Nanobody variants against a YCII-related domain-containing protein

The target was a YCII-related domain-containing protein from unclassified Austwickia.

Target sequence: MPFYAVQYTYTDDAQALEAGRPAHRDYIRSFVEPGLLRASGPYPGADPDSALLIFKADSEKIVQDIIENDPFTRDHLIARHSIHEWRPLIGVFADELDD

Starting nanobody, numbered sequentially along the chain: DVQLVESGGGLVQAGGSLRVSCAASGRTSDIHAVGWFRQAPGKEREFVAAIHSIGNITYYADSVKGRFTISRDSAKNTVYLQMNSLKPEDTAVYYCAAIRKYSGFTFTDPSSYNYWGQGTQVTVSS

Here is the predicted structure of the unmutated complex.
Amino acid sequence: MPFYAVQYTYTDDAQALEAGRPAHRDYIRSFVEPGLLRASGPYPGADPDSALLIFKADSEKIVQDIIENDPFTRDHLIARHSIHEWRPLIGVFADELDD
Amino acid sequence: DVQLVESGGGLVQAGGSLRVSCAASGRTSDIHAVGWFRQAPGKEREFVAAIHSIGNITYYADSVKGRFTISRDSAKNTVYLQMNSLKPEDTAVYYCAAIRKYSGFTFTDPSSYNYWGQGTQVTVSS
């Protein structure tokens, strides 16, 4: 099961982001228990506001579907995103890599 | 809006198998996950299993792991719960429920579910 690094770049509508953050956080947190979301957090001080999400999922399609169903995506608060397959060769995730 | 209808309940002997179905109709594109809950007389409603439309990710209560299998036929807008190795303790009304798109959720929390079926009785005799 591959890892994926996702970066969100948010829009500049800080009030809309703050208003939508509880729904977004609840949505993203719901993937922790199934084991799909391995880590998520903002880049402190980044301009524009942005975040990193680390997924472990069977395919990129699953990750794309998660992003498309994010309340932030529904509300047009994500200006852009990127998805890259990621291999954590060194660190605490290294022993979770599938060959 | 969205309607859920369970079917397939009945009487079965301990050790037997039964499959219940949850057919969804209406605005089914709004459904993001489907779960099964059960309620025995005098007990609180408890989580059984759930399936998420994203990746068909499944989750099971510990009491049913290895015995129950949840699956989805998206062409028929139907979710199935295959119940094997049934025990008298599995006797309950089984409810189908669904989570709306864009909702945060905890699969085991009934308050996460926006739509509910009427229930179907499953009775396991000794």

All structures and effects on binding described here were computed predictions, not laboratory measurements.

1. The binder received tyrosine in place of His32 (CDR1) and glutamine in place of Tyr102 (CDR3). His32 had touched target Tyr27, and Tyr102 target Asn69 and Arg74. Predicted binding to the target after both changes: reduced, tentatively. The variant could not be placed reliably, and neither change could be singled out.

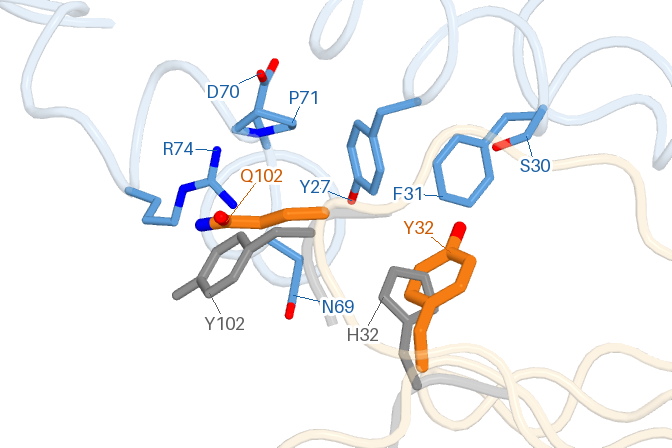
Tyr32 and Gln102 (orange) overlaid on the earlier pose, with the old side chains in gray and target Tyr27, Asn69 and Arg74 in blue. Dashes in these pictures mark polar contacts in a single prediction; only those that persist from model to model count as bonds in the text.

2. Histidine went in place of binder Ile54 (CDR2), which had rested against target Ile62, Asp65, Ile66 and Asn69. With this change introduced, binding was predicted to weaken. No dependable complex emerged; a polar ring may have suited the target's isoleucines poorly.

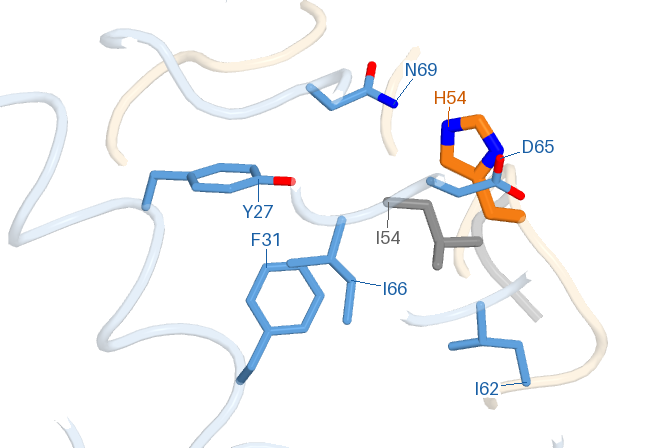
Histidine in place of Ile54, overlaid on the earlier pose by target Ile62, Asp65 and Ile66.

3. Valine went in place of binder Tyr102, the neighbour of target Asn69 and Arg74. Modelled binding of the target deteriorated. The binder's placement was uncertain, but a short, branched side chain plausibly could not cover the surface the ring had reached.

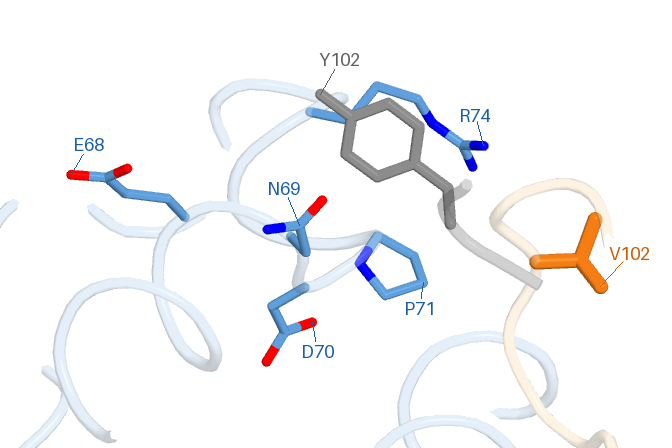
Valine in place of Tyr102, overlaid on the earlier pose by target Asn69 and Arg74.

4. CDR2 received methionine in place of Ile54 and tyrosine in place of Ile57. The former had met the target helix around Ile66, the latter target Pro34 and Leu36. Predicted binding after these changes: reduced, tentatively, leaving the starting design as the incumbent. No clear arrangement resulted, though longer side chains may have crowded this patch.

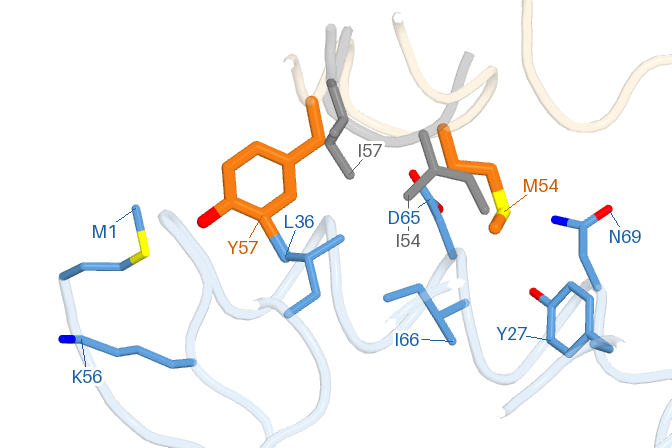
Methionine and tyrosine in place of Ile54 and Ile57, with target Leu36, Asp65 and Ile66.

5. The binder received methionine in place of His52, valine in place of Ile54, lysine in place of Thr106 and serine in place of Thr108. His52 had touched target Phe31 and Ile54 the helix around target Ile66; neither CDR3 threonine had a steady partner. With these changes introduced, binding was predicted to improve greatly, and the variant became the incumbent. Met52 lay against target Ser30 and Phe31, and Val54 against target Asp65, Ile66 and Asn69. Lys106 grazed target Glu33, to which Ser108 hydrogen-bonded through backbone and side chain. Donors for that carboxylate and a flexible nonpolar partner for Phe31 could both have helped, but no change was isolated.

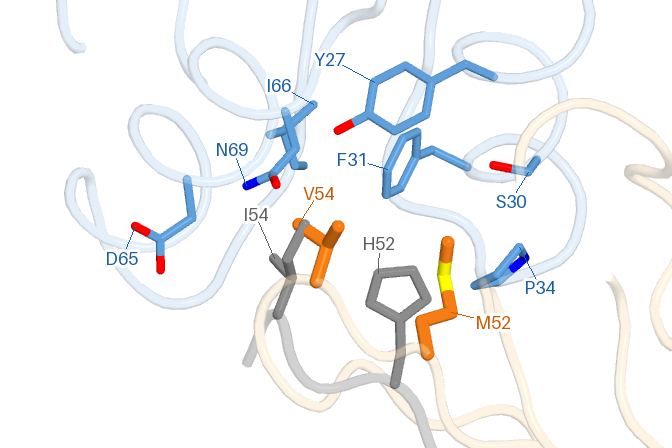
Methionine and valine in place of His52 and Ile54, with target Ser30, Phe31 and Ile66.

6. The binder received phenylalanine in place of both His32 and Tyr59, isoleucine in place of Tyr102 and asparagine in place of Ser108. His32, Tyr102 and Ser108 had hydrogen-bonded to target Ser30, Arg74 and Glu33 respectively, while Tyr59 (CDR2) met target Glu33 and Pro34. Modelled binding deteriorated sharply. No trustworthy pose remained, perhaps because several hydrogen-bonding groups were altered together.

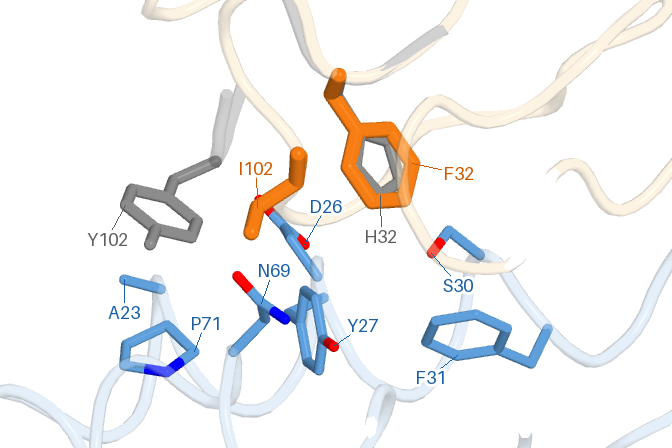
Phenylalanine and isoleucine in place of His32 and Tyr102, overlaid on the earlier pose by target Tyr27, Ser30 and Pro71.

7. Phenylalanine went in place of binder Tyr59, beside target Glu33 and Pro34, and asparagine in place of Tyr102, which had reached target Ala23, Tyr27, Pro71 and Arg74. Predicted binding after both changes: unchanged, tentatively, and the incumbent stayed. Phe59 kept the same partners, suggesting that the hydroxyl was dispensable. Asn102 touched only target Ala23.

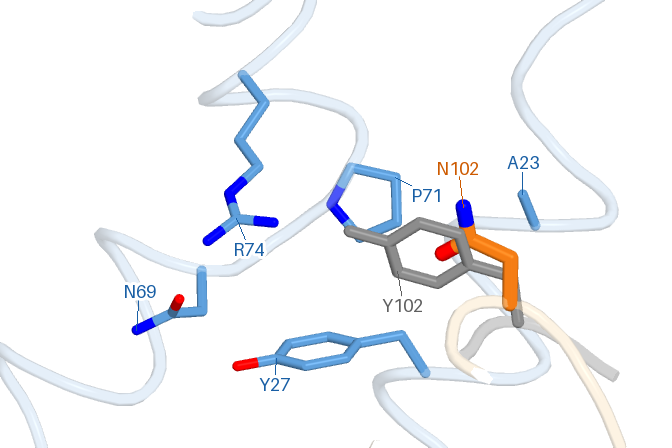
Asparagine in place of Tyr102, with target Ala23, Tyr27, Pro71 and Arg74.

8. Glycine went in place of binder Tyr102, removing the side chain that hydrogen-bonded to target Arg74. With this change introduced, binding was predicted to stay about the same, and tyrosine was retained. Gly102 only brushed target Asp26. Set against variant 3, this suggested that the ring mattered less once Ser108 held target Glu33, or that the loop tolerated glycine better than valine.

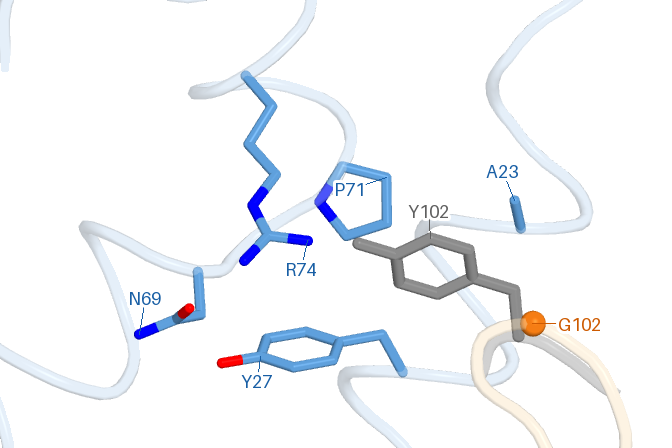
Glycine in place of Tyr102, with target Ala23, Tyr27, Pro71 and Arg74.

9. Proline went in place of binder Ser53, a CDR2 residue without a consistent target contact. Modelled binding of the target improved, and this variant became the incumbent. Pro53 had no steady partner either, so contacts did not explain the gain. Its restricted backbone may have steadied the loop between Met52 and Val54.

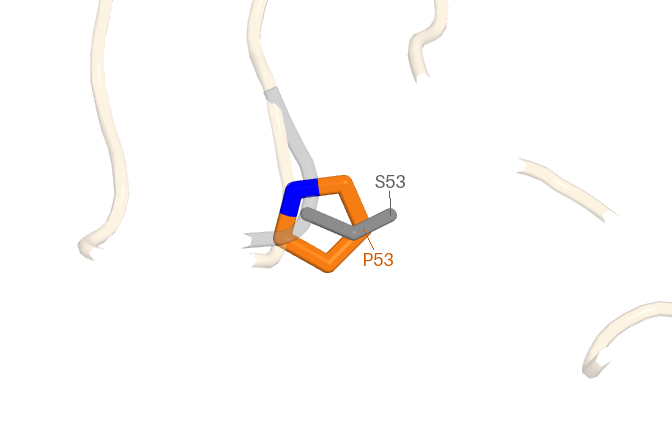
Proline in place of Ser53, with no target residue near enough to draw.

10. The binder received glycine in place of both Tyr59 and Phe107, arginine in place of Ser103 and threonine in place of Lys106. Both rings had touched target Pro34, and the Phe107 backbone had hydrogen-bonded to target Glu33. Ser103 and Lys106 had grazed target Asp26 and Glu33 respectively. Predicted binding after these changes: greatly reduced. The complex was poorly defined; stripping both rings from around Pro34 was one possible cause.

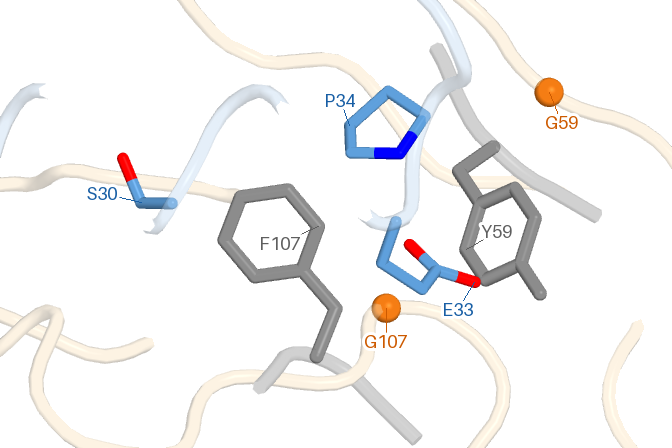
Glycines in place of Tyr59 and Phe107, with target Ser30, Glu33 and Pro34.

11. The binder received histidine in place of Met52, isoleucine in place of Val54 and threonine in place of both Lys106 and Ser108. The outgoing residues had met the target at Phe31, the Ile66 helix and Glu33. With these starting residues restored, binding was predicted to weaken greatly. No reliable pose formed, suggesting that Pro53 could not substitute for the changes of variant 5.

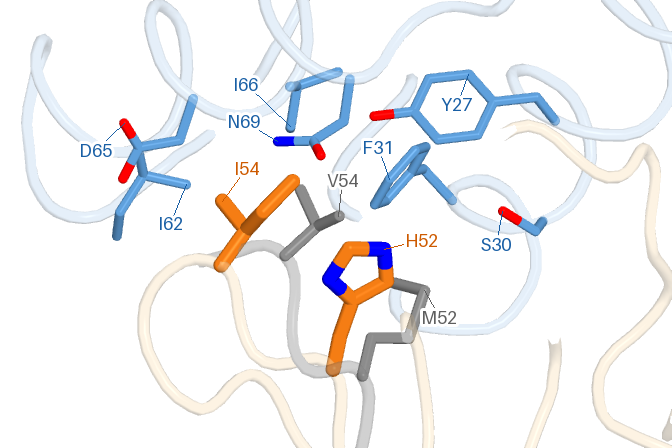
Histidine and isoleucine in place of Met52 and Val54, with target Phe31, Asp65 and Ile66.

12. The binder received valine in place of Ile57 and leucine in place of Phe105 (CDR3). Ile57 had nestled among target Phe31, Pro34, Leu36, Ile62 and Ile66, while Phe105 covered target Asp26, Arg29 and Ser30. Modelled binding deteriorated. Val57 reached only Pro34 and Leu36, and Leu105 had no lasting contact. Lost packing at either site could have been responsible.

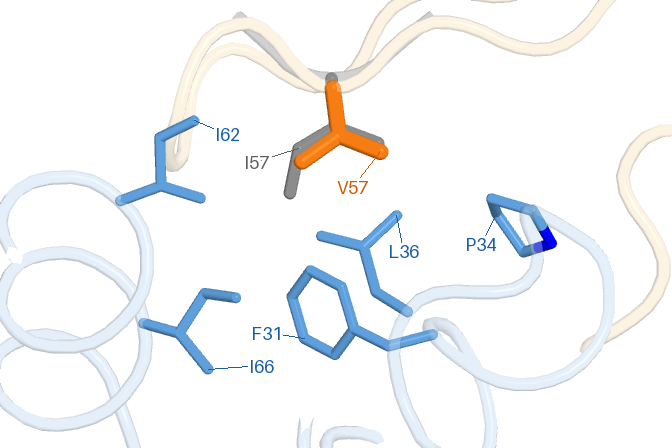
Valine in place of Ile57, with target Phe31, Pro34, Leu36, Ile62 and Ile66.

13. The binder received threonine in place of both Gly55 and Ser103, asparagine in place of Thr58 and aspartate in place of Ser108. Gly55 had skimmed target Ile62 and Asp65, Thr58 target Pro34, and Ser103 target Asp26; Ser108 had hydrogen-bonded to target Glu33. Predicted binding after these changes: greatly reduced. The pose was unresolved, but repulsion between Asp108 and Glu33 was a plausible contributor.

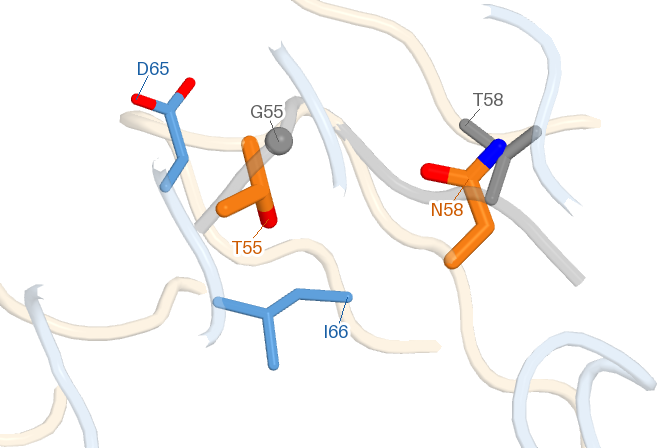
Threonine and asparagine in place of Gly55 and Thr58, with target Asp65 and Ile66.

14. CDR3 received leucine in place of Phe105, which had covered target Asp26, Arg29 and Ser30, and tyrosine in place of Ser108, the partner of target Glu33. With both introduced, binding was predicted to weaken greatly. No convincing placement emerged. Leu105 had accompanied a smaller loss in variant 12, hinting that bulky Tyr108 disrupted the hydrogen bonding to Glu33.

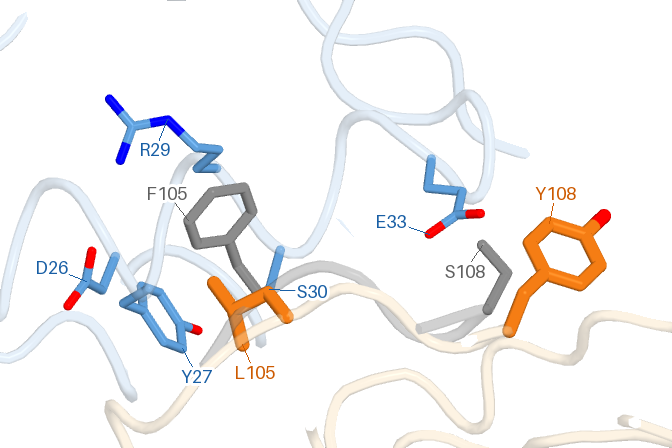
Leucine and tyrosine in place of Phe105 and Ser108, with target Asp26, Arg29 and Glu33.

15. The binder received asparagine in place of His32, phenylalanine in place of Tyr59, aspartate in place of Tyr102 and glycine in place of Ser103. Their respective target partners had been Tyr27 and Ser30; Glu33 and Pro34; Ala23, Tyr27 and Pro71; and, faintly, Asp26. Modelled binding deteriorated. Of the new residues, only Phe59 held steady contacts, and binder Lys101 came close to target Arg74. Lost His32 contacts or repulsion between those positive charges may have contributed.

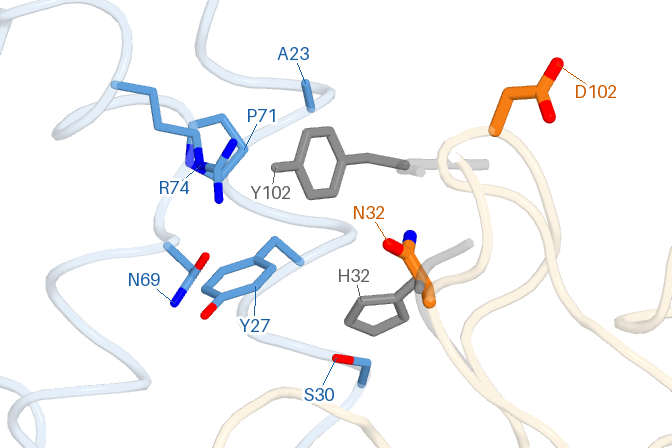
Asparagine and aspartate in place of His32 and Tyr102, with target Tyr27, Ser30 and Arg74.

16. The binder received arginine in place of Tyr59, phenylalanine in place of Tyr102 and alanine in place of both Ser103 and Ser108. Tyr59 and Ser108 had engaged target Glu33, Tyr102 target Ala23, Tyr27 and Pro71, and Ser103 had brushed target Asp26. Predicted binding after these changes: greatly reduced. The binder shifted, Phe102 met target Asn69 and Arg74, and His32 lost target Ser30. Arg59 formed a salt bridge with Glu33, which apparently could not offset the losses, including the hydrogen bonding at position 108.

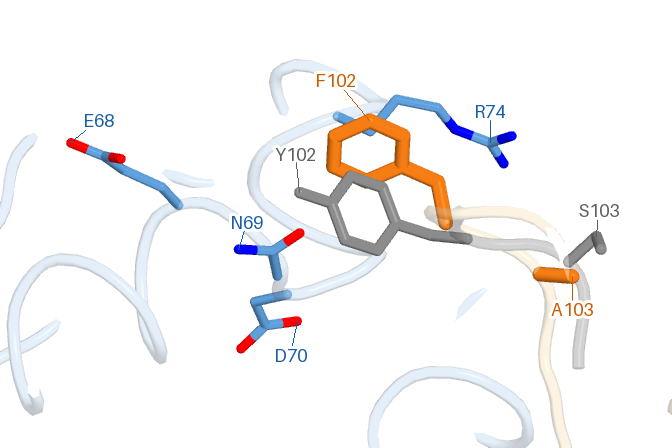
Phenylalanine and alanine in place of Tyr102 and Ser103, with the old binder overlaid on the new pose by target Asn69 and Arg74.

17. CDR3 received glycine in place of Phe105 and leucine in place of Phe107. Phe105 had covered target Asp26, Arg29 and Ser30, while Phe107 met target Ser30, Glu33 and Pro34. With both introduced, binding was predicted to improve, and the variant became the incumbent. The Gly105 backbone hydrogen-bonded to that of target Asp26. Leu107 kept the Pro34 contact and the backbone hydrogen bond to Glu33. Less bulk may have let the loop approach the target helix, although neither change was tested alone.

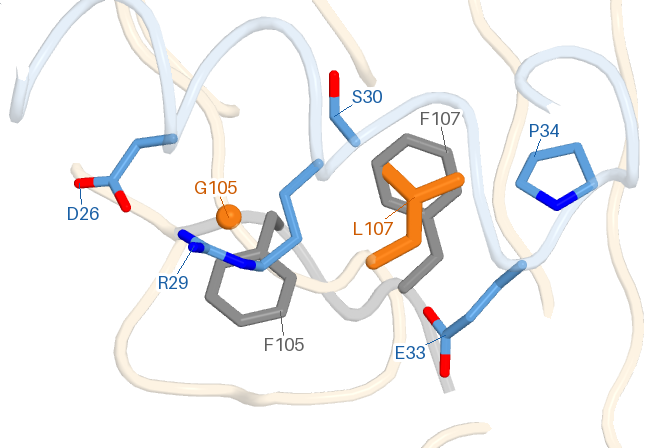
Glycine and leucine in place of Phe105 and Phe107, with target Asp26, Glu33 and Pro34.

Variant 17 was the best overall, with far better predicted binding than the start. It carried Met52, Pro53, Val54, Gly105, Lys106, Leu107 and Ser108.

Final sequence: DVQLVESGGGLVQAGGSLRVSCAASGRTSDIHAVGWFRQAPGKEREFVAAIMPVGNITYYADSVKGRFTISRDSAKNTVYLQMNSLKPEDTAVYYCAAIRKYSGGKLSDPSSYNYWGQGTQVTVSS

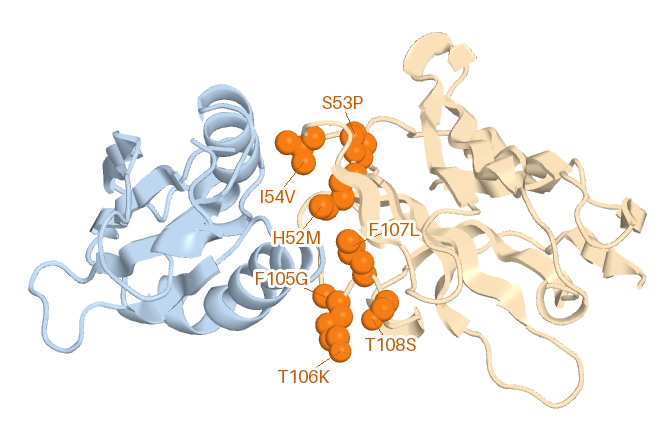
The final complex, with the target pale blue, the binder pale orange and side chains that differ from the start as orange spheres.

The predictions favored a CDR3 that offered hydrogen bonds to target Glu33, from serine at 108 and the backbone at 107 and 108, with Lys106 alongside. Glycine at 105, paired with leucine at 107, added backbone bonding to target Asp26. In CDR2 they favored nonpolar packing: methionine at 52 against target Phe31, isoleucine at 57 against target Pro34 and Leu36, and an aromatic ring at 59, with proline at 53 possibly shaping the loop. Histidine at 32 combined ring packing with a hydrogen bond to target Ser30. Binder Lys101 and Tyr102 reached target Asn69, though Tyr102 was replaceable in an intermediate design.

The predictions disfavored histidine at binder position 54, and combinations that replaced His32 or Ile57 or removed the side chains at both 59 and 107. Every variant that replaced Ser108 fared far worse, although each carried other changes too.